Redesigning a minibinder against Mycobacterium Cas2

A tyrosine on one of the target's strands stood out at this site, its ring contacted by a run of binder residues. The target was the CRISPR-associated endoribonuclease Cas2 from Mycobacterium, possibly just one domain, and the binder was a 73-residue miniprotein with two helices. Every structure here, and every gain, loss or tie, was computed rather than measured.

Target: MEILVAYDISTASPDGERRLREIAKVCEGYGLRVQKSVFECQLEMREVRLLIHDVEKVIDPRTDRVAVYRLREPYRRYVVTRGRGPDVDWRQPVIL

Starting binder: HATPEDYRRSRRMLDAVIRRWHEDMSRARAEFKRRMRESGGADAARIVADANATRAAIFEEFDRNMHRIPGVQ

This is the structural model for those sequences.
């Protein structure tokens, strides 16, 4: 599974800089940084559960946020493709 | 079935959502630092609480925007 991890660690609270370093180390064990505070990982479900457990140990849940997304194949129907007018970029978003 | 162009478009949407999030967070951090300097510590607890609320709202908007991207769960 392709997984995206995004986090916001408060540096306004005590230990914020330490937690920021630690969550980056955790995420580096699972995948590659693609942006500031954003990692992409190729994981099986067991590994996703381990990642979530590991990040929960680092964050302060009162001030920090972590989101874990599954990136599925972007799917767009091309049925409009042959008879319809405008480009299909946005016209039929499909949730798979 | 997705085409190579579909993947590129979704990646552009993802990059734009992440960029907007980082811009909003950067502004929030700058405002927090400004208020902390100006307060001289007198109002620090309230300034921290306001900053936390602002960051939470920005993260919630980021999450909402992520779910507008096809294929994001």
């Amino acid at each position: 599974m392709e997984i995206l991890v995004a986090y916001d660690i408060s540096t306004a609270s005590p230990d914020g800089e330490r937690r920021l370093r630690e969550i980056a180390k955790v995420c580096e064990g699972y995948g590659l940084r693609v942006q500031k505070s954003v990692f992409e990982c190729q994981l099986e479900m067991r590994e996703v559960r381990l990642l979530i457990h590991d990040v929960e140990k680092v964050i302060d849940p009162r001030t920090d946020r972590v989101a874990v997304y599954r990136l599925r194949e972007p799917y767009r129907r091309y049925v409009v493709t042959r008879g319809r007018g405008p480009d299909v970029d946005w016209r039929q978003p499909v949730i798979l | 079935h997705a085409t190579p162009e579909d993947y590129r478009r979704s990646r552009r949407m993802l990059d734009a959502v992440i960029r907007r999030w980082h811009e909003d967070m950067s502004r929030a951090r700058a405002e927090f630092k400004r208020r902390m300097r100006e307060s001289g510590g007198a109002d620090a607890a309230r300034i921290v609480a306001d900053a936390n609320a602002t960051r939470a709202a920005i993260f919630e908007e980021f999450d909402r925007n992520m779910h507008r991207i096809p294929g994001v769960q």

Each variant changed the binder and was compared with the running best, initially the starting design.

1. Leucine 14 to isoleucine came with phenylalanine 59 to tyrosine. Leu14 had touched target Leu4, while Phe59, on the second helix, lay across target strand residues Ala6 to Asp8 and Arg65 to Ala67. Given both changes, the model expected greatly diminished binding. The binder shifted, Ile14 only grazed the target, and Tyr59 kept just target Arg65. The added hydroxyl may not have fitted, though neither change was isolated.

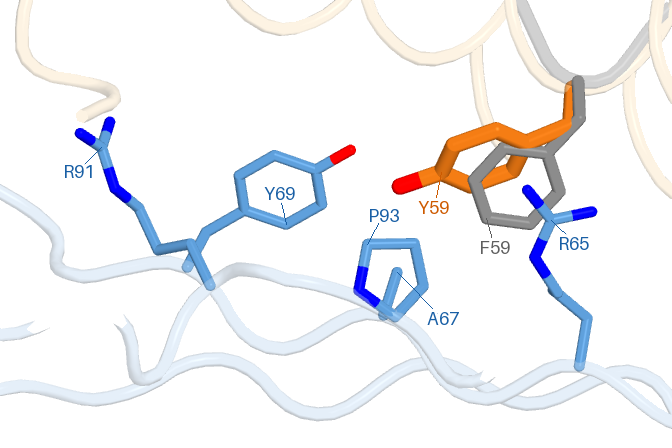
Phenylalanine 59 to tyrosine near target Arg65, Ala67 and Tyr69, with the old binder overlaid on the new pose (old side chain gray, new orange, target blue). Throughout, dashed lines are the polar contacts of just the one model drawn; the description keeps to bonds found in a majority of the models.

2. Phenylalanine 59 to leucine altered the same strand-covering residue alone. The predicted effect on binding was severely detrimental. Leu59 reached only target Arg65, suggesting that hydrophobicity could not substitute for a broad, flat ring.

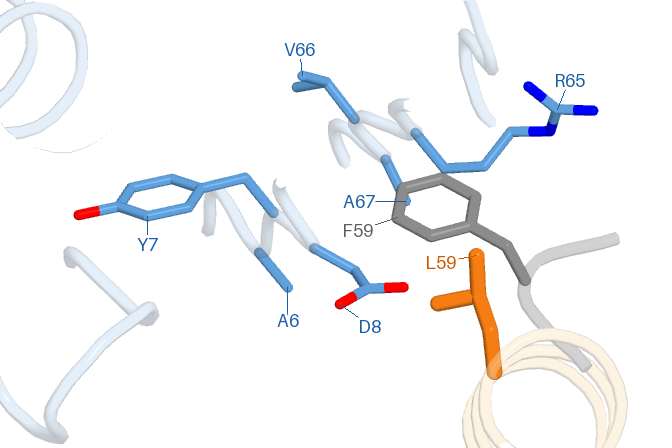
Phenylalanine 59 to leucine beside target Ala6 to Asp8 and Arg65 to Ala67.

3. Phenylalanine 62 to leucine replaced a second-helix ring resting on target Ala6 and Tyr69. Predicted affinity stood about level with the running best. Leu62 hardly reached either, but the binder moved and its Ile18 met target Leu4, which perhaps compensated.

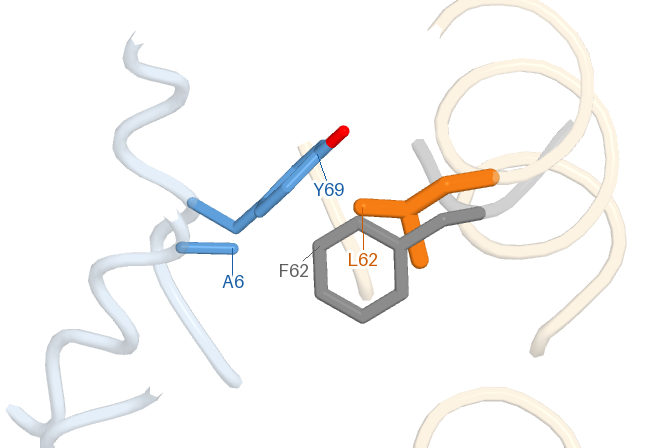
Phenylalanine 62 to leucine with target Ala6 and Tyr69.

4. Leucine 14 to lysine and isoleucine 18 to glutamine altered first-helix residues that had touched target Leu4, and target Gln35 and Val38, respectively. The short version: much worse predicted binding. The model could not place the binder reliably. Two long polar side chains plausibly suited this greasy patch poorly, but the blame could not be divided.

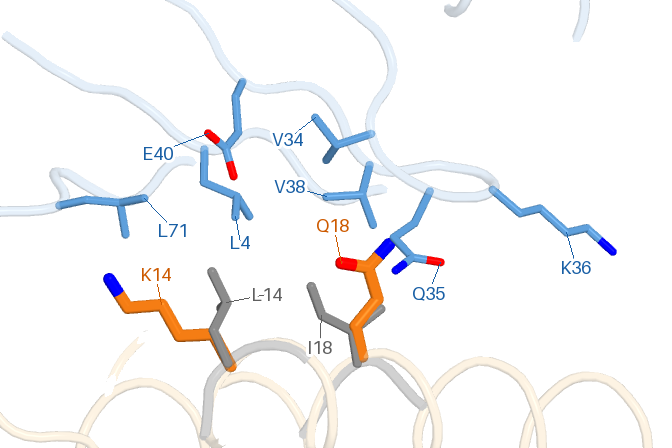
Leucine 14 to lysine and isoleucine 18 to glutamine, overlaid on the earlier pose near target Leu4, Gln35 and Val38.

5. Phenylalanine 59 to valine put a small, branched residue where the ring had spanned target Ala6 to Asp8 and Arg65 to Ala67. Given valine, the model expected sharply diminished binding. The pose moved and Val59 retained only target Arg65. Like tyrosine and leucine, it apparently could not reproduce phenylalanine's fit.

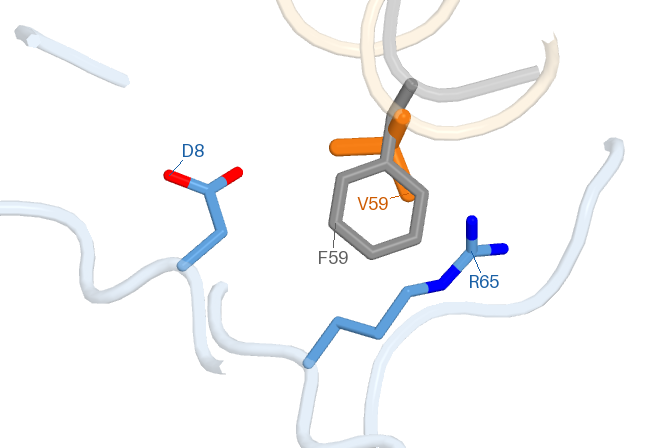
Phenylalanine 59 to valine near target Asp8 and Arg65, with the old binder overlaid on the new pose.

6. Isoleucine 18 to threonine accompanied phenylalanine 32 to methionine. Ile18 had rested on target Gln35 and Val38, and Phe32 had brushed target Ala12. The computed effect on binding was roughly neutral. Thr18 hydrogen-bonded to target Gln35, while Met32 made no lasting contact. Threonine keeps isoleucine's branching, and its polar bonds may have offset the lost packing.

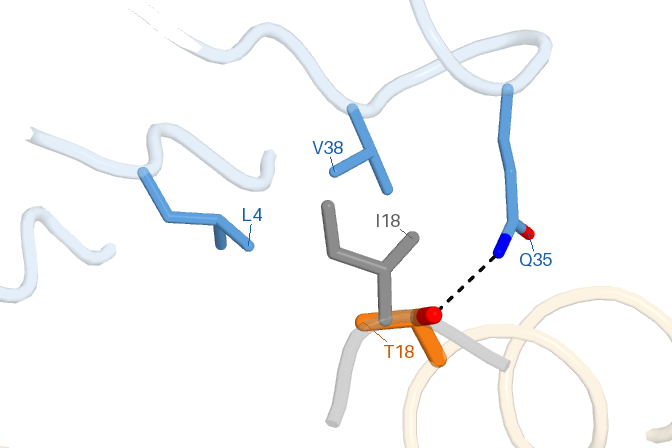
Isoleucine 18 to threonine with target Leu4, Gln35 and Val38.

7. Aspartate 6 to glutamate and aspartate 15 to methionine changed first-helix residues with no consistent target contact. Predicted affinity stood above that of the running best, so both were carried forward. Glu6 formed a salt bridge with target Arg72, presumably through its longer reach, while Met15 stayed clear of the target. Binder His1 and Ala2 gained contacts with target Tyr75, although binder Gly71 lost its backbone bond to target Arg72. Neither change could be credited alone.

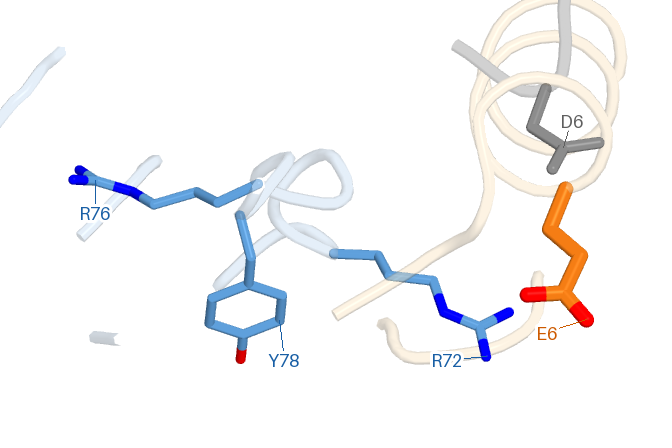
Aspartate 6 to glutamate near target Arg72, Arg76 and Tyr78.

8. Arginine 55 to isoleucine replaced a second-helix residue that had formed a salt bridge with target Asp8, touched target Ser10 and hydrogen-bonded to the backbone of target Thr63. The short version: the model predicted far weaker binding. Ile55 merely skimmed target Asp8, probably lacking both the reach and the charge for this polar spot.

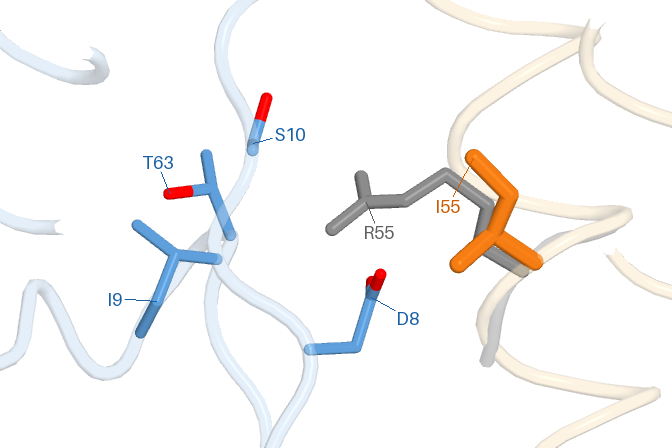
Arginine 55 to isoleucine with target Asp8, Ser10 and Thr63.

9. Proline 4 to threonine was paired with arginine 29 to tyrosine, both on the first helix. Pro4 had touched target Tyr75, and Arg29 had sat near the similarly charged target Lys36. Given this pair, the model expected diminished binding. Neither replacement held a contact, and binder His1 and Ala2 lost interactions with target Arg72 and Tyr75. That loosening may have mattered, but either change could have been responsible.

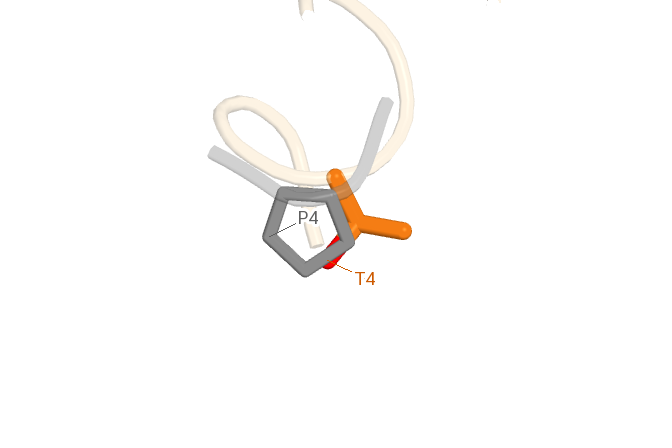
Proline 4 to threonine, with the old binder overlaid on the new pose and no target residue close enough to draw.

10. Proline 4 to alanine changed only the residue resting on target Tyr75. The predicted effect on binding was essentially neutral. Ala4 made no persistent contact, and binder Glu6 lost its salt bridge to target Arg72, so neither that bridge nor the proline seemed essential.

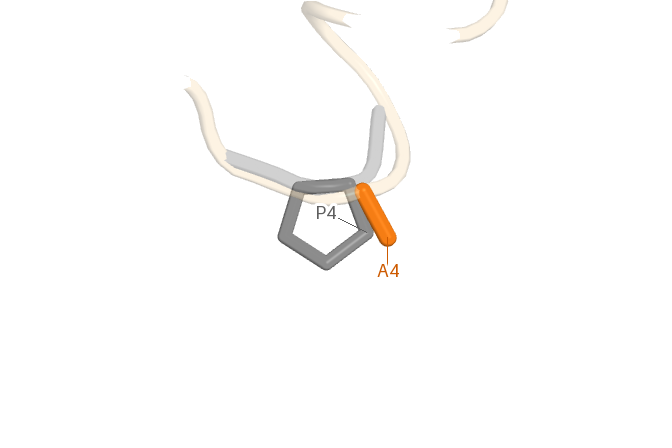
Proline 4 to alanine, with the old binder overlaid on the new pose and no target residue within drawing range.

11. Histidine 22 to serine came with aspartate 63 to lysine. His22 had touched target Gln35 and Lys36, hydrogen-bonding to the latter's backbone, and Asp63 had hydrogen-bonded to target Tyr69. Modelled affinity stood below that of the running best. Both replacements made only glancing contact, and binder Phe59 slipped off target Tyr7 and Asp8. Disturbing that ring may have been the cost, whichever change caused it.

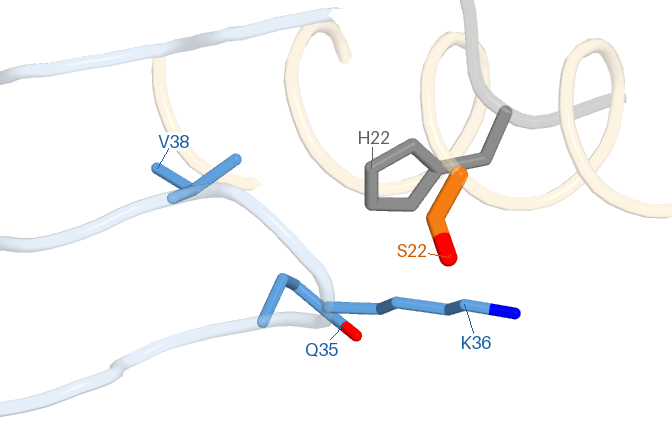
Histidine 22 to serine with target Gln35, Lys36 and Val38.

12. Tryptophan 21 to phenylalanine shrank a first-helix ring lying on target Ala6, Tyr7 and Val38. The short version: better predicted binding, and this became the running best. Of those contacts Phe21 kept only Val38, but binder Met25 now met target Asp8. Binder Arg29 left target Lys36 for a salt bridge with target Asp8 and hydrogen bonds to target Ile9 and Thr11. Some other first-helix contacts were lost, yet the smaller ring may have let the helix settle better overall.

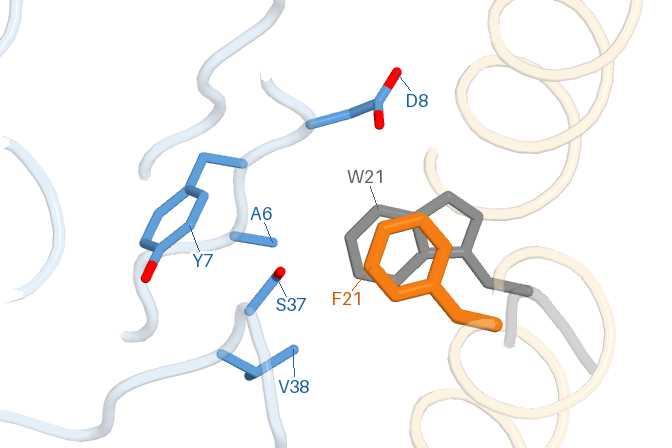
Tryptophan 21 to phenylalanine with target Ala6, Tyr7, Asp8 and Val38.

13. Arginine 29 to glutamate reversed the charge of the residue now bonded to target Asp8, Ile9 and Thr11. Given that reversal, the model expected largely unaltered binding. Glu29 paired with target Lys36 instead. With acidic and basic partners both in reach, this position could apparently use either charge.

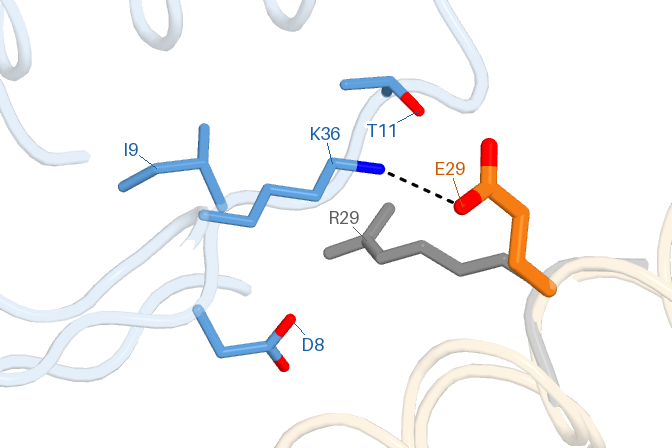
Arginine 29 to glutamate among target Asp8, Ile9, Thr11 and Lys36.

14. Serine 26 to aspartate was combined with arginine 29 to glutamate. Ser26, on the first helix, had no regular partner, while Arg29 had bonded to target Asp8, Ile9 and Thr11. The computed effect on binding was about neutral. Both acids formed salt bridges with target Lys36. The second evidently added little, as is common for exposed charge pairs competing with water.

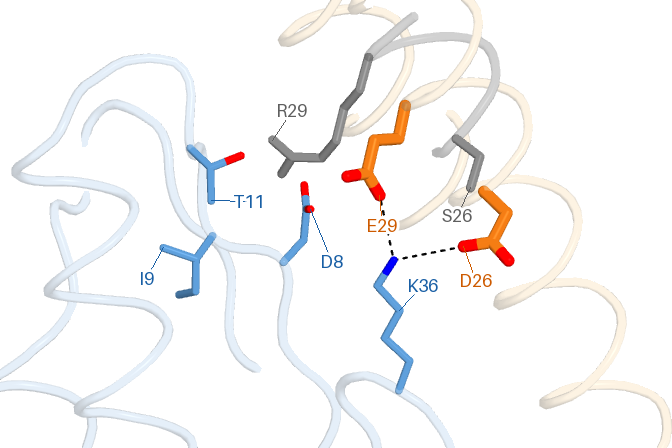
Serine 26 to aspartate and arginine 29 to glutamate near target Asp8, Thr11 and Lys36.

15. Aspartate 63 to glutamine replaced the second helix's hydrogen-bond partner for target Tyr69. Predicted affinity stood roughly level with the running best. Gln63 only brushed target Ala67 and Tyr69, and binder His67 left that tyrosine, suggesting these contacts were dispensable.

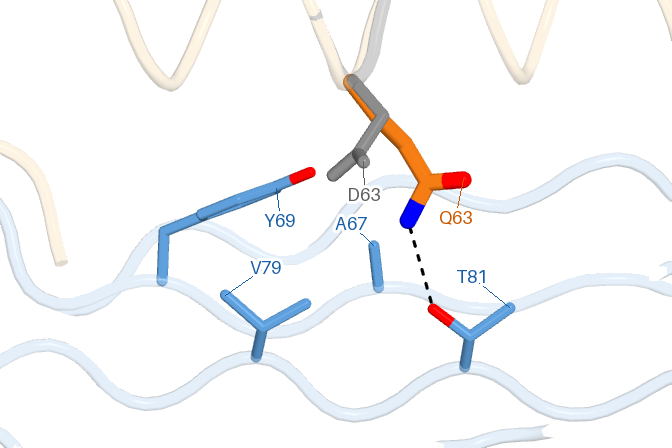
Aspartate 63 to glutamine near target Ala67 and Tyr69, with the old binder overlaid on the new pose.

16. Glutamate 23 to arginine reversed a first-helix charge that had no settled target contact. The short version: no real change expected in binding. Arg23 also found no partner, presumably staying in solvent.

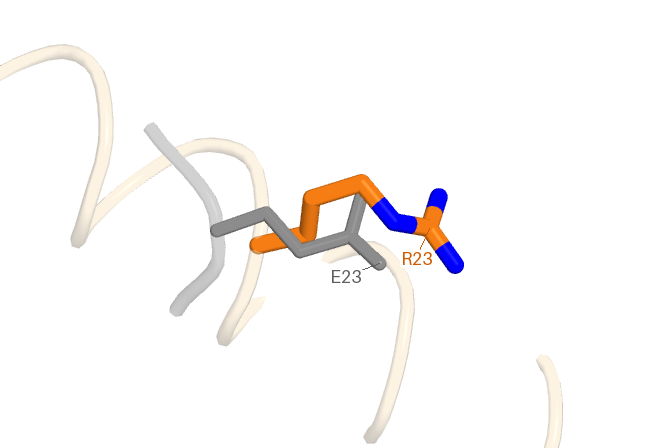
Glutamate 23 to arginine, with no target residue near enough to draw.

17. Histidine 22 to threonine accompanied aspartate 63 to glutamine. His22 had touched target Gln35 and Lys36, and Asp63 had bonded to target Tyr69. Given both, the model expected binding to be about unaltered. Thr22 still rested on target Gln35, while Gln63 again made only light contact. Threonine's methyl may have preserved packing that serine lacked in variant 11, although the accompanying changes differed too.

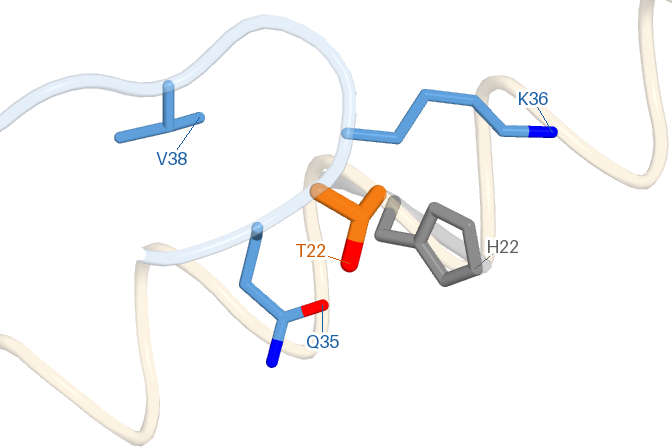
Histidine 22 to threonine with target Gln35, Lys36 and Val38.

18. Glutamate 60 to alanine trimmed a second-helix residue without a stable target contact. The predicted effect on binding was near neutral. Ala60 stayed off the target too, and binder Arg55 came near the positive target Arg65 at no apparent net cost.

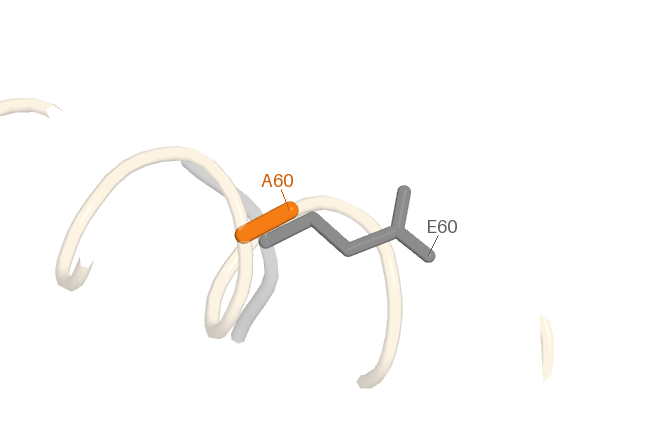
Glutamate 60 to alanine, with no target residue close enough to show.

19. Aspartate 63 to valine put a nonpolar residue where the acid had hydrogen-bonded to target Tyr69. Computed affinity stood about level with the running best. Val63 scarcely touched the tyrosine, and binder His1, Glu6 and His67 lost contacts. As with glutamine, the hydrogen bond seemed optional.

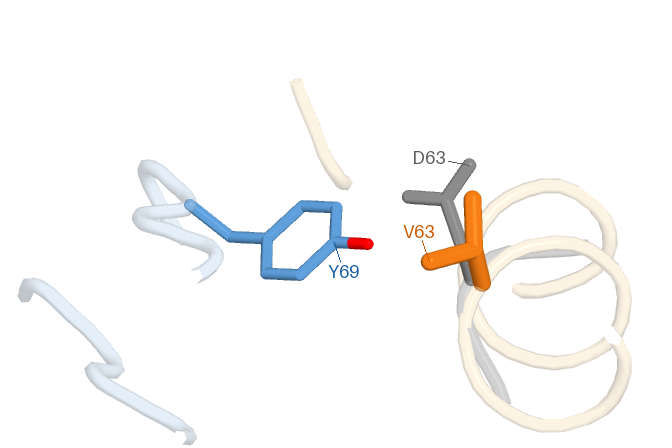
Aspartate 63 to valine beside target Tyr69.

The overall best was variant 12, carrying aspartate 6 to glutamate, aspartate 15 to methionine and tryptophan 21 to phenylalanine. It was predicted to bind better than the start, with a confidently modelled interface.

Final binder: HATPEEYRRSRRMLMAVIRRFHEDMSRARAEFKRRMRESGGADAARIVADANATRAAIFEEFDRNMHRIPGVQ

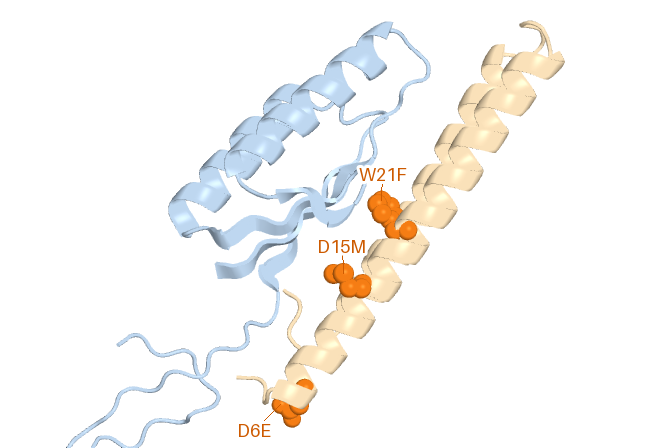
The final complex, with the target pale blue, the binder pale orange and the changed side chains as orange spheres.

The predictions favored two anchors on the binder's second helix: phenylalanine at 59, spread across the target strands around Ala6 and Ala67, and arginine at 55, reaching target Asp8. On the first helix they favored phenylalanine over tryptophan at 21, against target Val38, and the pair Glu6 and Met15. Leucine at 14 and a branched residue at 18, isoleucine or threonine, suited the patch around target Leu4, Gln35 and Val38. Target Tyr69 drew many contacts, but binder positions 62 and 63 beside it tolerated substitution, and position 29 accepted either charge.

The predictions argued most strongly against replacing binder Phe59, putting a short hydrophobe at 55, or placing long polar side chains at 14 and 18 together. They also disfavored Thr4 with Tyr29 and Ser22 with Lys63, and offered no reward for a second acid beside target Lys36.